# Editing a minibinder against a RidA family protein

The target is a RidA family protein from the bacterial phylum Chloroflexota, and the sequence used here may be just one domain of it.

Target sequence: MPKEVIAPTNVHAARGYAHAYRVVNTIYLAGQVGINPTGQLVGQDDVAVQCDQAYENIKRVLEAAGATMSDVVKITQYFKNIEDLAKIREVRKKHFGDHYPAATAVQVASLAMPDLLIEVEAIAVIDS

The binder is a miniprotein of 64 residues.

Starting design: MTKEERVEAILRAALEKRGLPEAAEAATVRRVPGEPDNLTIIGPPEVAAVAEEVYPEYQAVVRS

Predicted complex (target, then binder):
């Protein structure tokens, strides 16, 4: 049992992928977006609202895996428009407080659906 | 039967129908801490596709 799928019921359905794998004490999360638990986009044209939902999804997946936001060691933030990085600073503070994961922010040509403005990928490590 | 046991039974039956009895035995359903009506499915990798297949069925249990 070196790896386990984590399939929480309080996030949107994963179609053709898993929300997370836990390997020993490391949790690899699928990228999360501004989609609520019923599969609907939140924050049309509003990157901060989309970002808030994406981080809430990450939190829920982590809780399902037995982890918390303070266990996140790496995030990658994929922006449709990199200028939006400044707009989500308060959202990151809300979700992480004084915890500072290693972070990447990049602009991409497209995300999986046309109205998505941000996607966030996370890796967490649980201490024993 | 608890909600966890009902979801677990749905998942295990689906895994056994697909010829995955070891995955059926290894899969567990747990409550999300602090959210007593929210559940999670944890198990070997084979569980991911089956969990997707039966998602509407176990969502009905969670919401009941």
């Amino acid at each position: 049992m070196p790896k386990e799928v984590i399939a929480p019921t309080n996030v949107h359905a994963a179609r053709g992928y898993a929300h997370a794998y836990r390997v020993v004490n490391t949790i690899y999360l699928a990228g999360q977006v501004g989609i609520n638990p019923t599969g609907q986009l939140v924050g049309q044209d509003d990157v901060a609202v989309q970002c808030d939902q994406a981080y809430e999804n990450i939190k829920r997946v982590l809780e399902a895996a037995g982890a918390t936001m303070s266990d996140v060691v790496k995030i990658t933030q994929y922006f449709k428009n990199i200028e939006d990085l400044a707009k989500i600073r308060e959202v990151r503070k809300k979700h992480f407080g004084d915890h500072y994961p290693a972070a990447t922010a990049v602009q991409v040509a497209s995300l999986a659906m046309p109205d998505l403005l941000i996607e966030v990928e996370a890796i967490a490590v649980i201490d024993s | 039967m608890t909600k966890e046991e009902r979801v677990e039974a749905i998942l295990r039956a689906a895994l056994e129908k697909r010829g995955l009895p070891e995955a059926a035995e290894a899969a567990t359903v747990r409550r999300v801490p602090g959210e007593p009506d929210n559940l999670t499915i944890i198990g070997p990798p084979e569980v991911a596709a089956v969990a997707e297949e039966v998602y509407p069925e176990y969502q009905a249990v969670v919401r009941s």

The site lies mostly near the target's N terminus. It takes in a strand from Lys3 to Pro8, the loop that follows from Thr9 to Ala18, Tyr21 on another strand, and the end of a helix around Glu63 and Ala64. In the starting design, the binder's second strand pairs with the target's N-terminal strand, while its third helix lies along that strand and the loop.

All structures here are predicted, and each outcome comes from comparing how a model rates two interfaces, so nothing has been measured. Each new design is made from the incumbent, the best design up to that point, and is compared with it. Edits always refer to the binder.

## What does G43E do?

G43E is disfavored by the calculation, and the starting design remains the incumbent. Gly43, in the binder's second strand, forms a backbone hydrogen bond with the target's Val5. With glutamate there, the model cannot place the binder reliably. Glycine allows a very close approach and unusual backbone angles, so a long, charged side chain may not fit this part of the strand pairing.

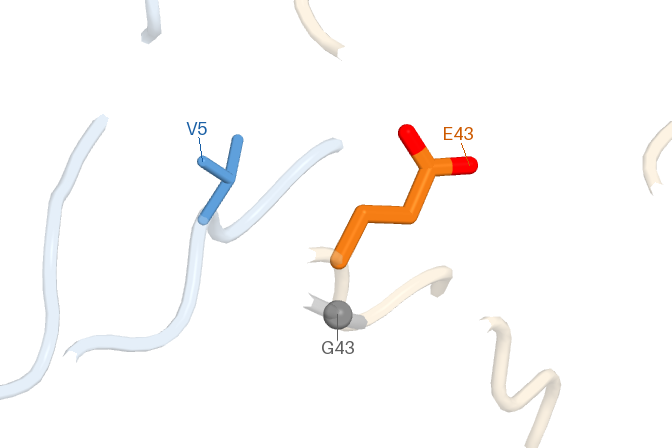
G43E beside the target's Val5, with the old side chain in gray, the new one in orange and target residues in blue. Only one of the repeated predictions is pictured each time, with dashes for its possible hydrogen bonds; the description keeps to bonds found in a majority of the models.

## How does Y55R fare?

Y55R is a predicted gain and becomes the incumbent. Tyr55, on the binder's third helix, rests against the target's Ala13. Arginine keeps that contact and adds a hydrogen bond to the backbone of the target's Val11. Elsewhere, the binder's Glu35 no longer sits near the like charge of the target's Glu63. Arginine's long, flexible side chain can reach exposed backbone in a loop, but the contacts do not establish which difference, if either, produces the gain.

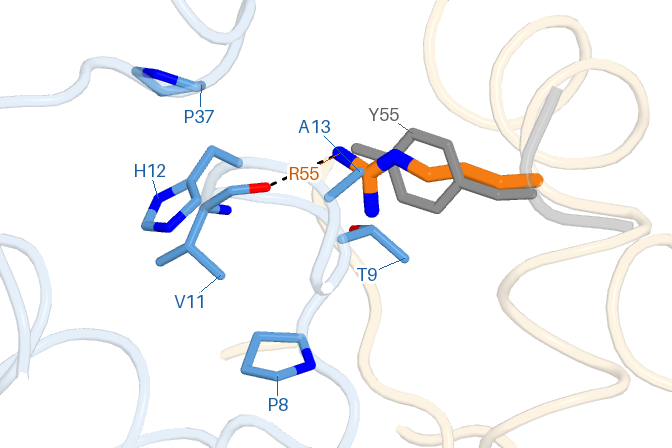
Y55R and the target's loop around Val11, His12 and Ala13.

## What happens with I42V, R55M and Q59D together?

I42V, R55M and Q59D are predicted to destabilize the complex greatly and are not kept. In the incumbent, the binder's Ile42 lies against the target's Glu4 and Ile6. On the third helix, Arg55 and Gln59 form hydrogen bonds with the target's backbone at Val11 and Thr9, respectively.

The edited binder has no dependable placement, so its contacts cannot be read. Valine offers less nonpolar surface, methionine lacks arginine's hydrogen bond donors, and aspartate is shorter than glutamine and charged. Any of these could contribute.

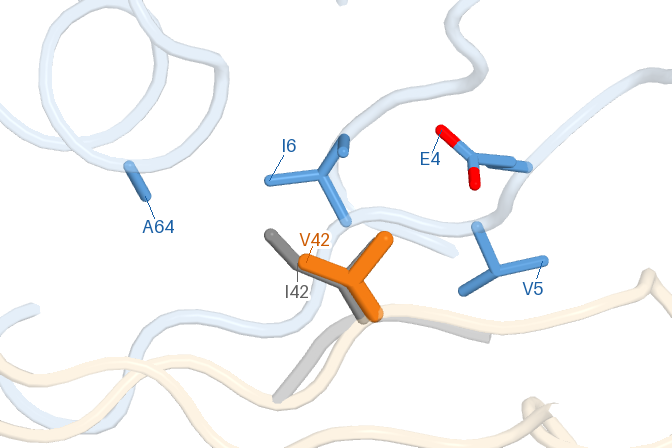
I42V near the target's Glu4, Val5, Ile6 and Ala64.

## What comes of V32I, P33V and I41K?

V32I, P33V and I41K bring a large predicted loss, so the incumbent stands. The binder's Val32 and Pro33 are loop residues that only graze the target's Asn10 and Glu63, respectively. Ile41 is in the second strand, where its backbone bonds to the target's Ala7.

The model finds no convincing arrangement for this design. Lysine could in principle make the same backbone bond, but it puts a charge where a nonpolar, strand-favoring residue was. That is a plausible cause, though its effect cannot be separated from those of the loop edits.

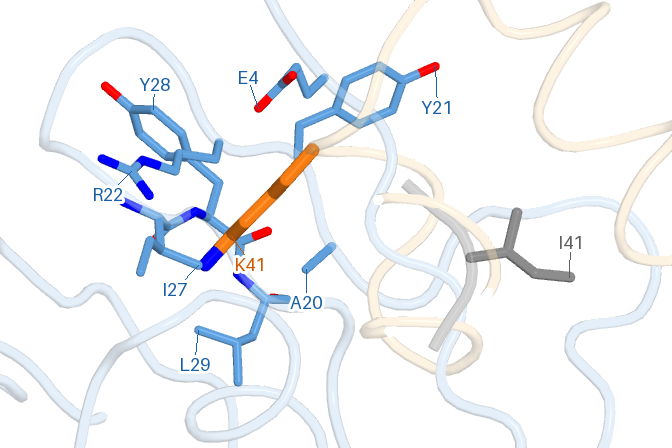
I41K, with the variant laid onto the earlier design's pose, near target residues including Glu4, Tyr21, Arg22 and Tyr28.

## What does T40A do?

T40A is strongly favored by the calculation and gives a new incumbent, which also carries Y55R. Thr40, in the binder's second strand, touches the target's Ala64 and forms a hydrogen bond with the backbone of the target's Ala7. Alanine gives up the bond but still meets Ala64.

Nearby, the binder's Val32 now presses against the target's Glu63, and its Ile41 against the target's Ala7. Removing a branched side chain probably lets the two surfaces settle together more closely, which appears to be worth more than the lost hydrogen bond.

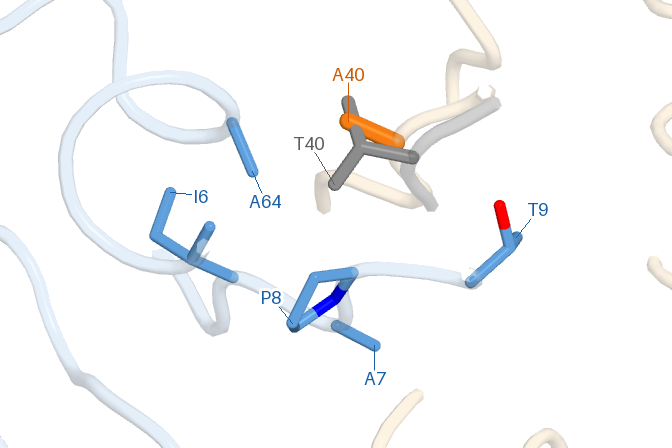
T40A between the target's Ile6 to Thr9 segment and Ala64.

## How does Y58H turn out?

Y58H is a large predicted loss and is dropped. Tyr58, on the binder's third helix, leans on the target's Thr9, whereas histidine makes no consistent contact with the target. The binder's Val62 also leaves Thr9, and its Ile41 stops nestling against the target's Ala7, although its Arg55 now reaches Thr9. The smaller, more polar ring seems unable to cover Thr9 as tyrosine does, and the surrounding contacts shift with it.

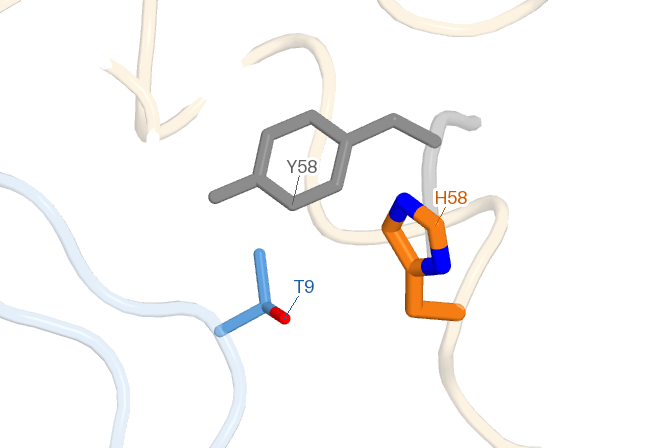
Y58H near the target's Thr9, with the old binder laid onto the new pose.

## What is the effect of P45G?

P45G leaves the prediction about the same, and proline is retained. Pro45, at the start of the binder's third helix, sits against the target's Lys3 and Tyr21. Glycine only brushes the target's Val5 and Tyr21. Since the ring can go at no evident cost, its contacts probably contribute little.

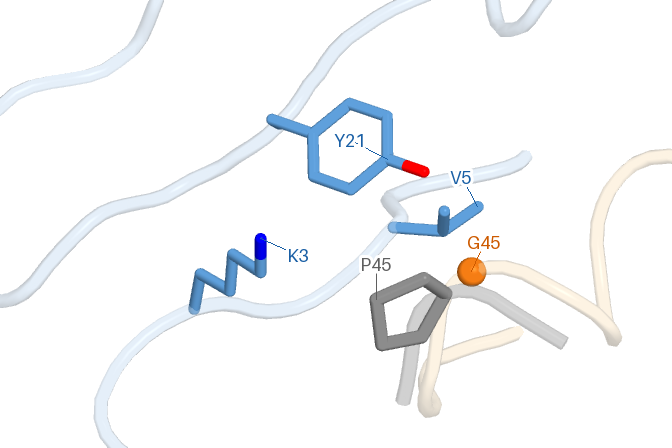
P45G with the target's Lys3, Val5 and Tyr21.

## What happens with R55Y?

R55Y makes no appreciable difference to the calculation, so Arg55 stays. Like arginine, the restored tyrosine forms a hydrogen bond with the target's Val11 backbone and contacts its Ala13, and it also touches the target's His12.

The starting design's tyrosine lacked that bond and lost out to arginine. The binder has since acquired T40A, which suggests that the value of a side chain depends on how the rest of the interface is seated.

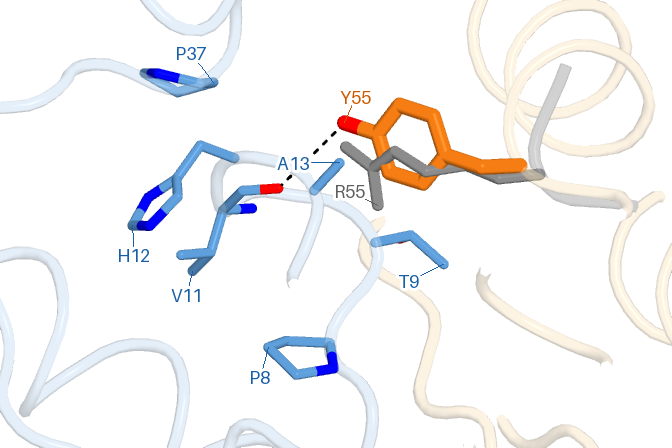
R55Y beside the target's Val11, His12 and Ala13.

## How do P33S, N38R and Y58A fare together?

The calculation strongly disfavors P33S, N38R and Y58A, and the incumbent is unchanged. In the binder's loop, Ser33 loses proline's faint contact with the target's Glu63. Arg38 forms a salt bridge with Glu63, in place of asparagine's contact with the target's Asn10. On the helix, Ala58 hardly reaches the target's Thr9.

The binder's Val62 also loses Thr9, and its Ile41 no longer lies snugly on the target's Ala7, just as with Y58H. That resemblance makes the missing tyrosine a suspect, though this design does not isolate it. The new salt bridge is not enough to rescue the combination.

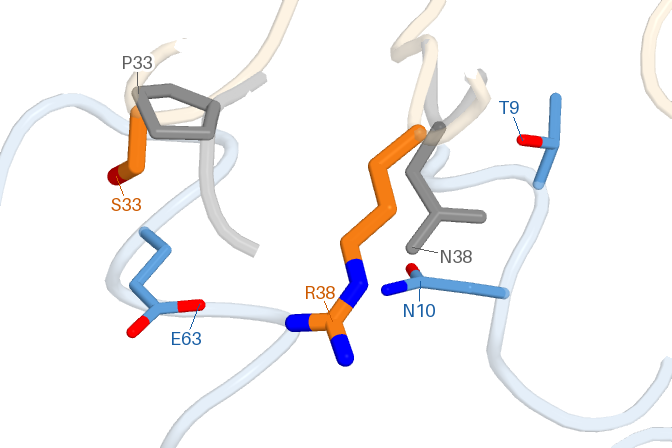
N38R and P33S near the target's Thr9, Asn10 and Glu63.

## What does R55H do?

R55H is predicted to destabilize the complex substantially and is set aside. Histidine keeps arginine's hydrogen bond to the target's Val11 backbone and its contact with the target's Ala13, and adds a contact with the target's His12. Tyrosine meets the very same residues without penalty, so the contacts do not explain this loss.

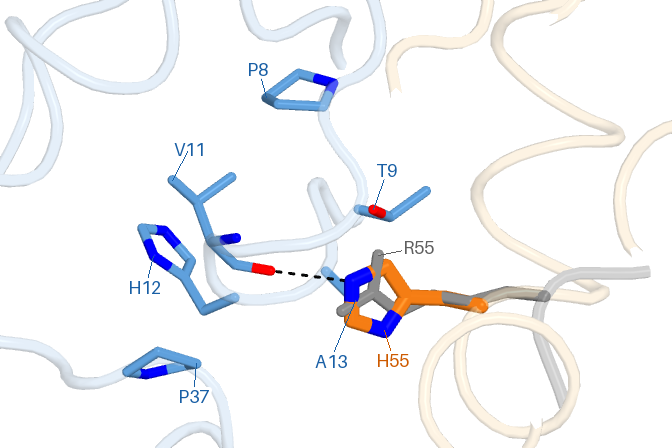
R55H against the target's loop from Pro8 to Ala13.

## What comes of L39D?

L39D carries a large predicted loss, and leucine stays. Leu39, in the binder's second strand, uses its backbone to form hydrogen bonds with the target's Thr9. Aspartate preserves these and also lies against Thr9, so no missing contact accounts for the result. Aspartate is a poor strand former and is costly to shield from water, so it may disturb the binder's own structure or a largely nonpolar patch around Thr9.

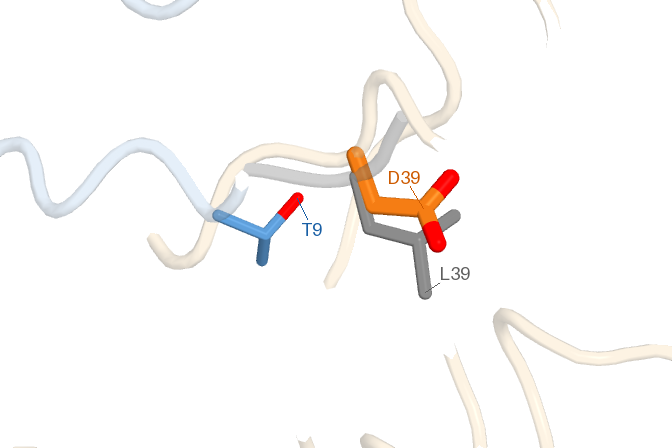
L39D next to the target's Thr9.

## How does A40I turn out?

A40I is heavily disfavored by the calculation, and Ala40 remains. Isoleucine touches the target's Ala64 just as alanine does, but the surroundings rearrange. The binder's Val32 moves from the target's Glu63 to its Asn10, and the binder's Glu35 gains a hydrogen bond to Asn10. Meanwhile, the binder's Ile41 loses its close fit against the target's Ala7, and its Gln59 loses the bond to the target's Thr9 backbone.

Both threonine and isoleucine branch right next to the backbone, and both do much worse than alanine. The likely lesson is that there is little room here.

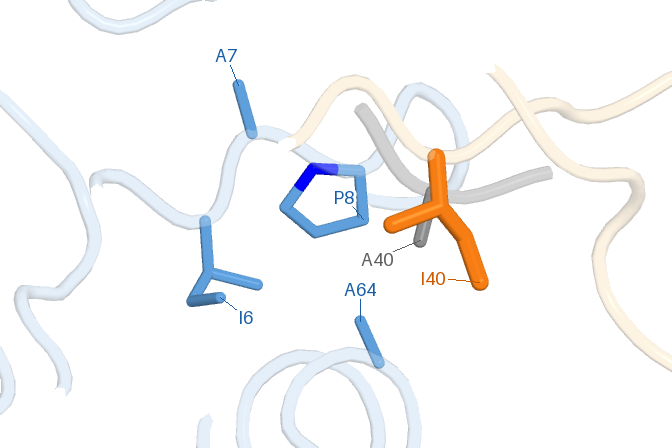
A40I among the target's Ile6, Ala7, Pro8 and Ala64.

## What is the effect of R55Q?

R55Q yields neither a predicted gain nor a predicted loss, and the incumbent keeps arginine. Glutamine still rests on the target's Ala13 but makes no hydrogen bond to its Val11. Neither that bond nor a positive charge therefore seems essential in this background. Histidine makes the bond and does poorly, while glutamine lacks it and holds level.

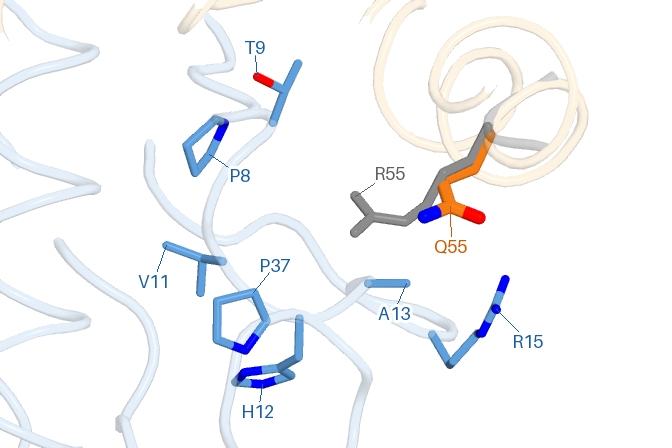
R55Q near the target's Val11, His12, Ala13 and Arg15.

## What happens with P45L?

P45L is a predicted loss and is not carried forward. Leucine meets the target's Lys3 and Tyr21, as proline does, so the contacts alone give no reason. Because glycine is tolerated, the absence of proline's rigid ring is unlikely to be the whole cause. The start of the binder's third helix may simply have limited space for a larger side chain.

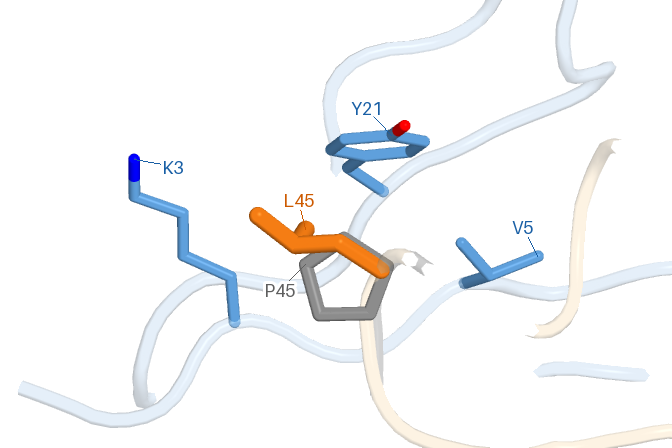
P45L facing the target's Lys3, Val5 and Tyr21.

## What do I41V, E52D and R55G do together?

I41V, E52D and R55G are predicted to destabilize the complex severely, and all are discarded. In the incumbent, the binder's Ile41 lies against the target's Ala7 and bonds to its backbone. The binder's Glu52 runs alongside the target's Arg15 and forms a hydrogen bond with the Gly16 backbone, while Arg55 engages the target's Val11 and Ala13.

The model cannot settle on a position for the edited binder. Every edit shortens a side chain, and aspartate and glycine also tend to weaken helices. Reduced reach and a less stable third helix are both plausible, but no single edit can be blamed.

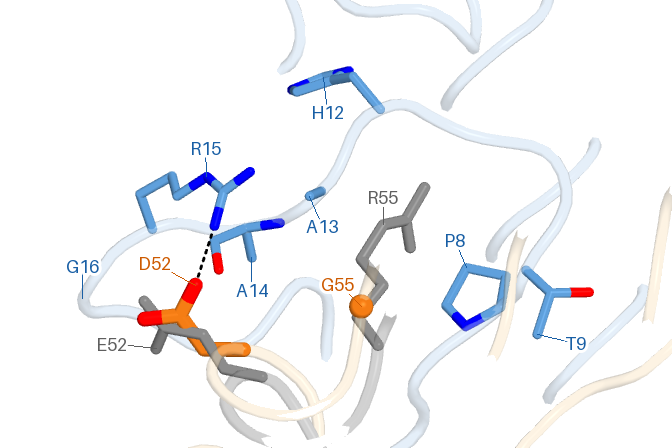
E52D and R55G along the target's loop, including Ala13, Arg15 and Gly16.

## How does A48W fare?

A48W produces a large predicted loss and is left behind. Ala48, on the binder's third helix, sits against the target's Val5. Tryptophan keeps that contact and extends to the target's Gly16, Tyr17 and Ala18. The binder's Glu35 gains a hydrogen bond to the target's Asn10, but its Ile41 no longer fits closely against the target's Ala7.

The same shifts at Glu35 and Ile41 accompany A40I. Although the big ring touches more of the target, it probably wedges the binder out of its preferred seat.

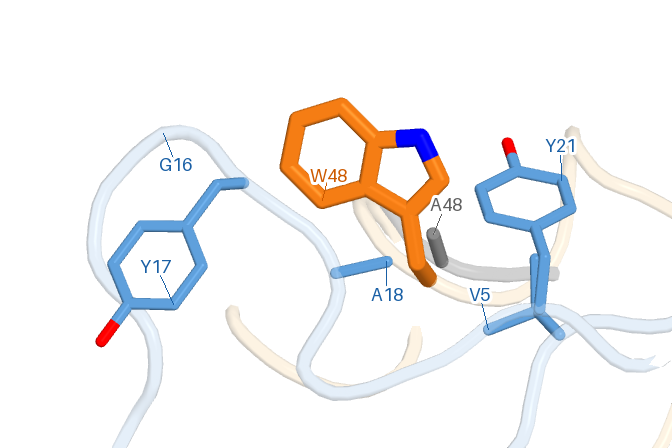
A48W with the target's Val5, Gly16, Tyr17, Ala18 and Tyr21.

## What comes of A27V?

A27V is favored by the calculation and joins Y55R and T40A in the new incumbent. Position 27 is in the binder's first strand, and neither alanine nor valine has any regular contact with the target, so contacts do not explain the gain. Valine suits strands better than alanine does and may steady the fold that presents the second strand.

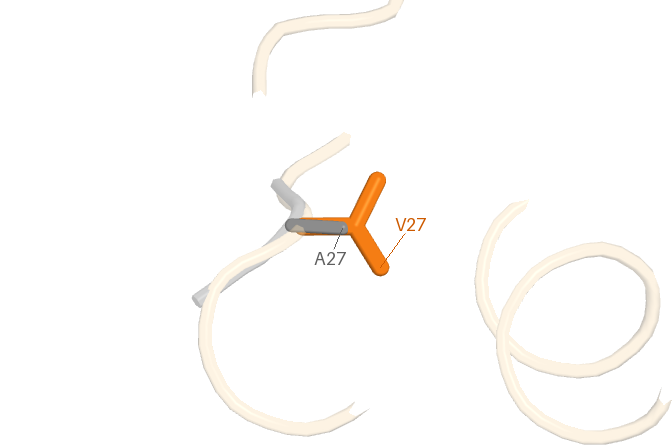
A27V, with no target residue close enough to be drawn.

## What happens with A13E, E35D and Q59M?

A13E, E35D and Q59M are predicted to stabilize the complex, and all are kept. The binder's position 13, on its first helix, stays clear of the target before and after. In the binder's loop, Glu35 lies near the like charge of the target's Glu56, whereas the shorter Asp35 avoids it and forms a hydrogen bond with the target's Asn10. On the third helix, Met59 exchanges glutamine's hydrogen bond to the target's Thr9 backbone for close contact with that residue.

Less charge repulsion and more nonpolar cover for Thr9 are both reasonable explanations, but the credit belongs to the set as a whole.

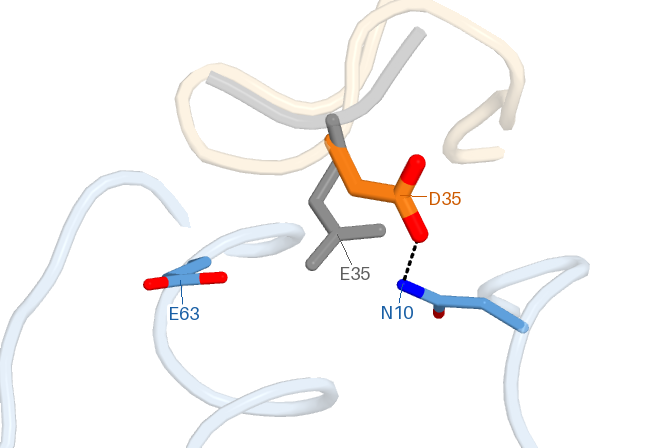
E35D near the target's Asn10 and Glu63.

## What does P44A do?

P44A is essentially neutral in the calculation, so the incumbent keeps proline. Pro44, in the binder's short link between the second strand and third helix, skims the target's Lys3 and Val5. Alanine retains only a light touch on Val5. This position seems to add little to the interface.

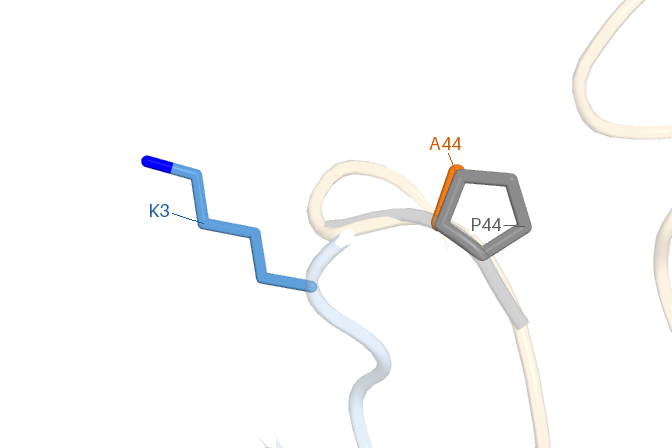
P44A near the target's Lys3.

## Which design comes out best?

The best design carries A13E, A27V, E35D, T40A, Y55R and Q59M. The calculation favors it over the starting design by a wide margin and models its interface with confidence, though whether it really binds is unknown.

Final design: MTKEERVEAILREALEKRGLPEAAEAVTVRRVPGDPDNLAIIGPPEVAAVAEEVRPEYMAVVRS

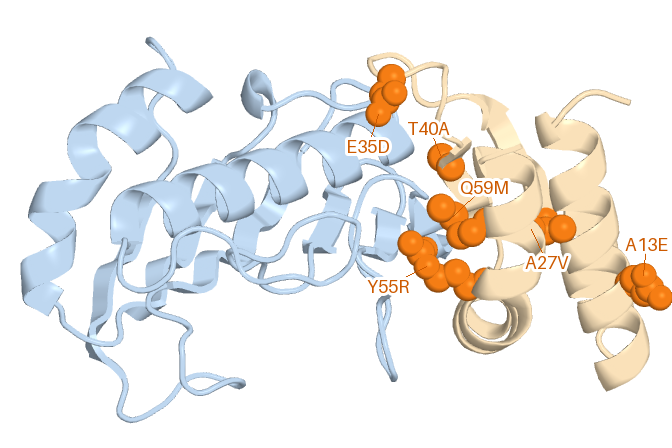
The whole final complex, with the target in pale blue, the binder in pale orange and the side chains that differ from the start as orange spheres.

## What does this target want from a binder?

The predictions favor a binder strand that pairs closely with the target's N-terminal strand, with backbone bonds from the binder's Leu39, Ile41 and Gly43 to the target's Thr9, Ala7 and Val5. Along that strand they prefer leucine to aspartate at 39, glycine to glutamate at 43, and small alanine to a branched residue at 40, opposite the target's Ala64. Ile41 and Ile42 are edited only in combinations, so their own requirements remain open.

On the third helix, the predictions favor the large ring of Tyr58 over the target's Thr9, with Met59 and Val62 alongside in the best design. They prefer compact residues at 45 and 48, facing the target's Lys3, Val5 and Tyr21. The binder's Glu52 and Arg55 reach the target's loop, and with Ala40 in place, tyrosine or glutamine serves about as well at 55, while histidine does not. Away from the interface, valine is preferred to alanine at 27. Asp35, bonded to the target's Asn10, is supported only as part of a group.

The predictions warn against adding bulk where the surfaces already meet, placing acidic residues at 39 or 43, and shrinking Tyr58. An extra contact or salt bridge is no guarantee of a predicted gain, and the close fit of the strand and helix appears to matter more.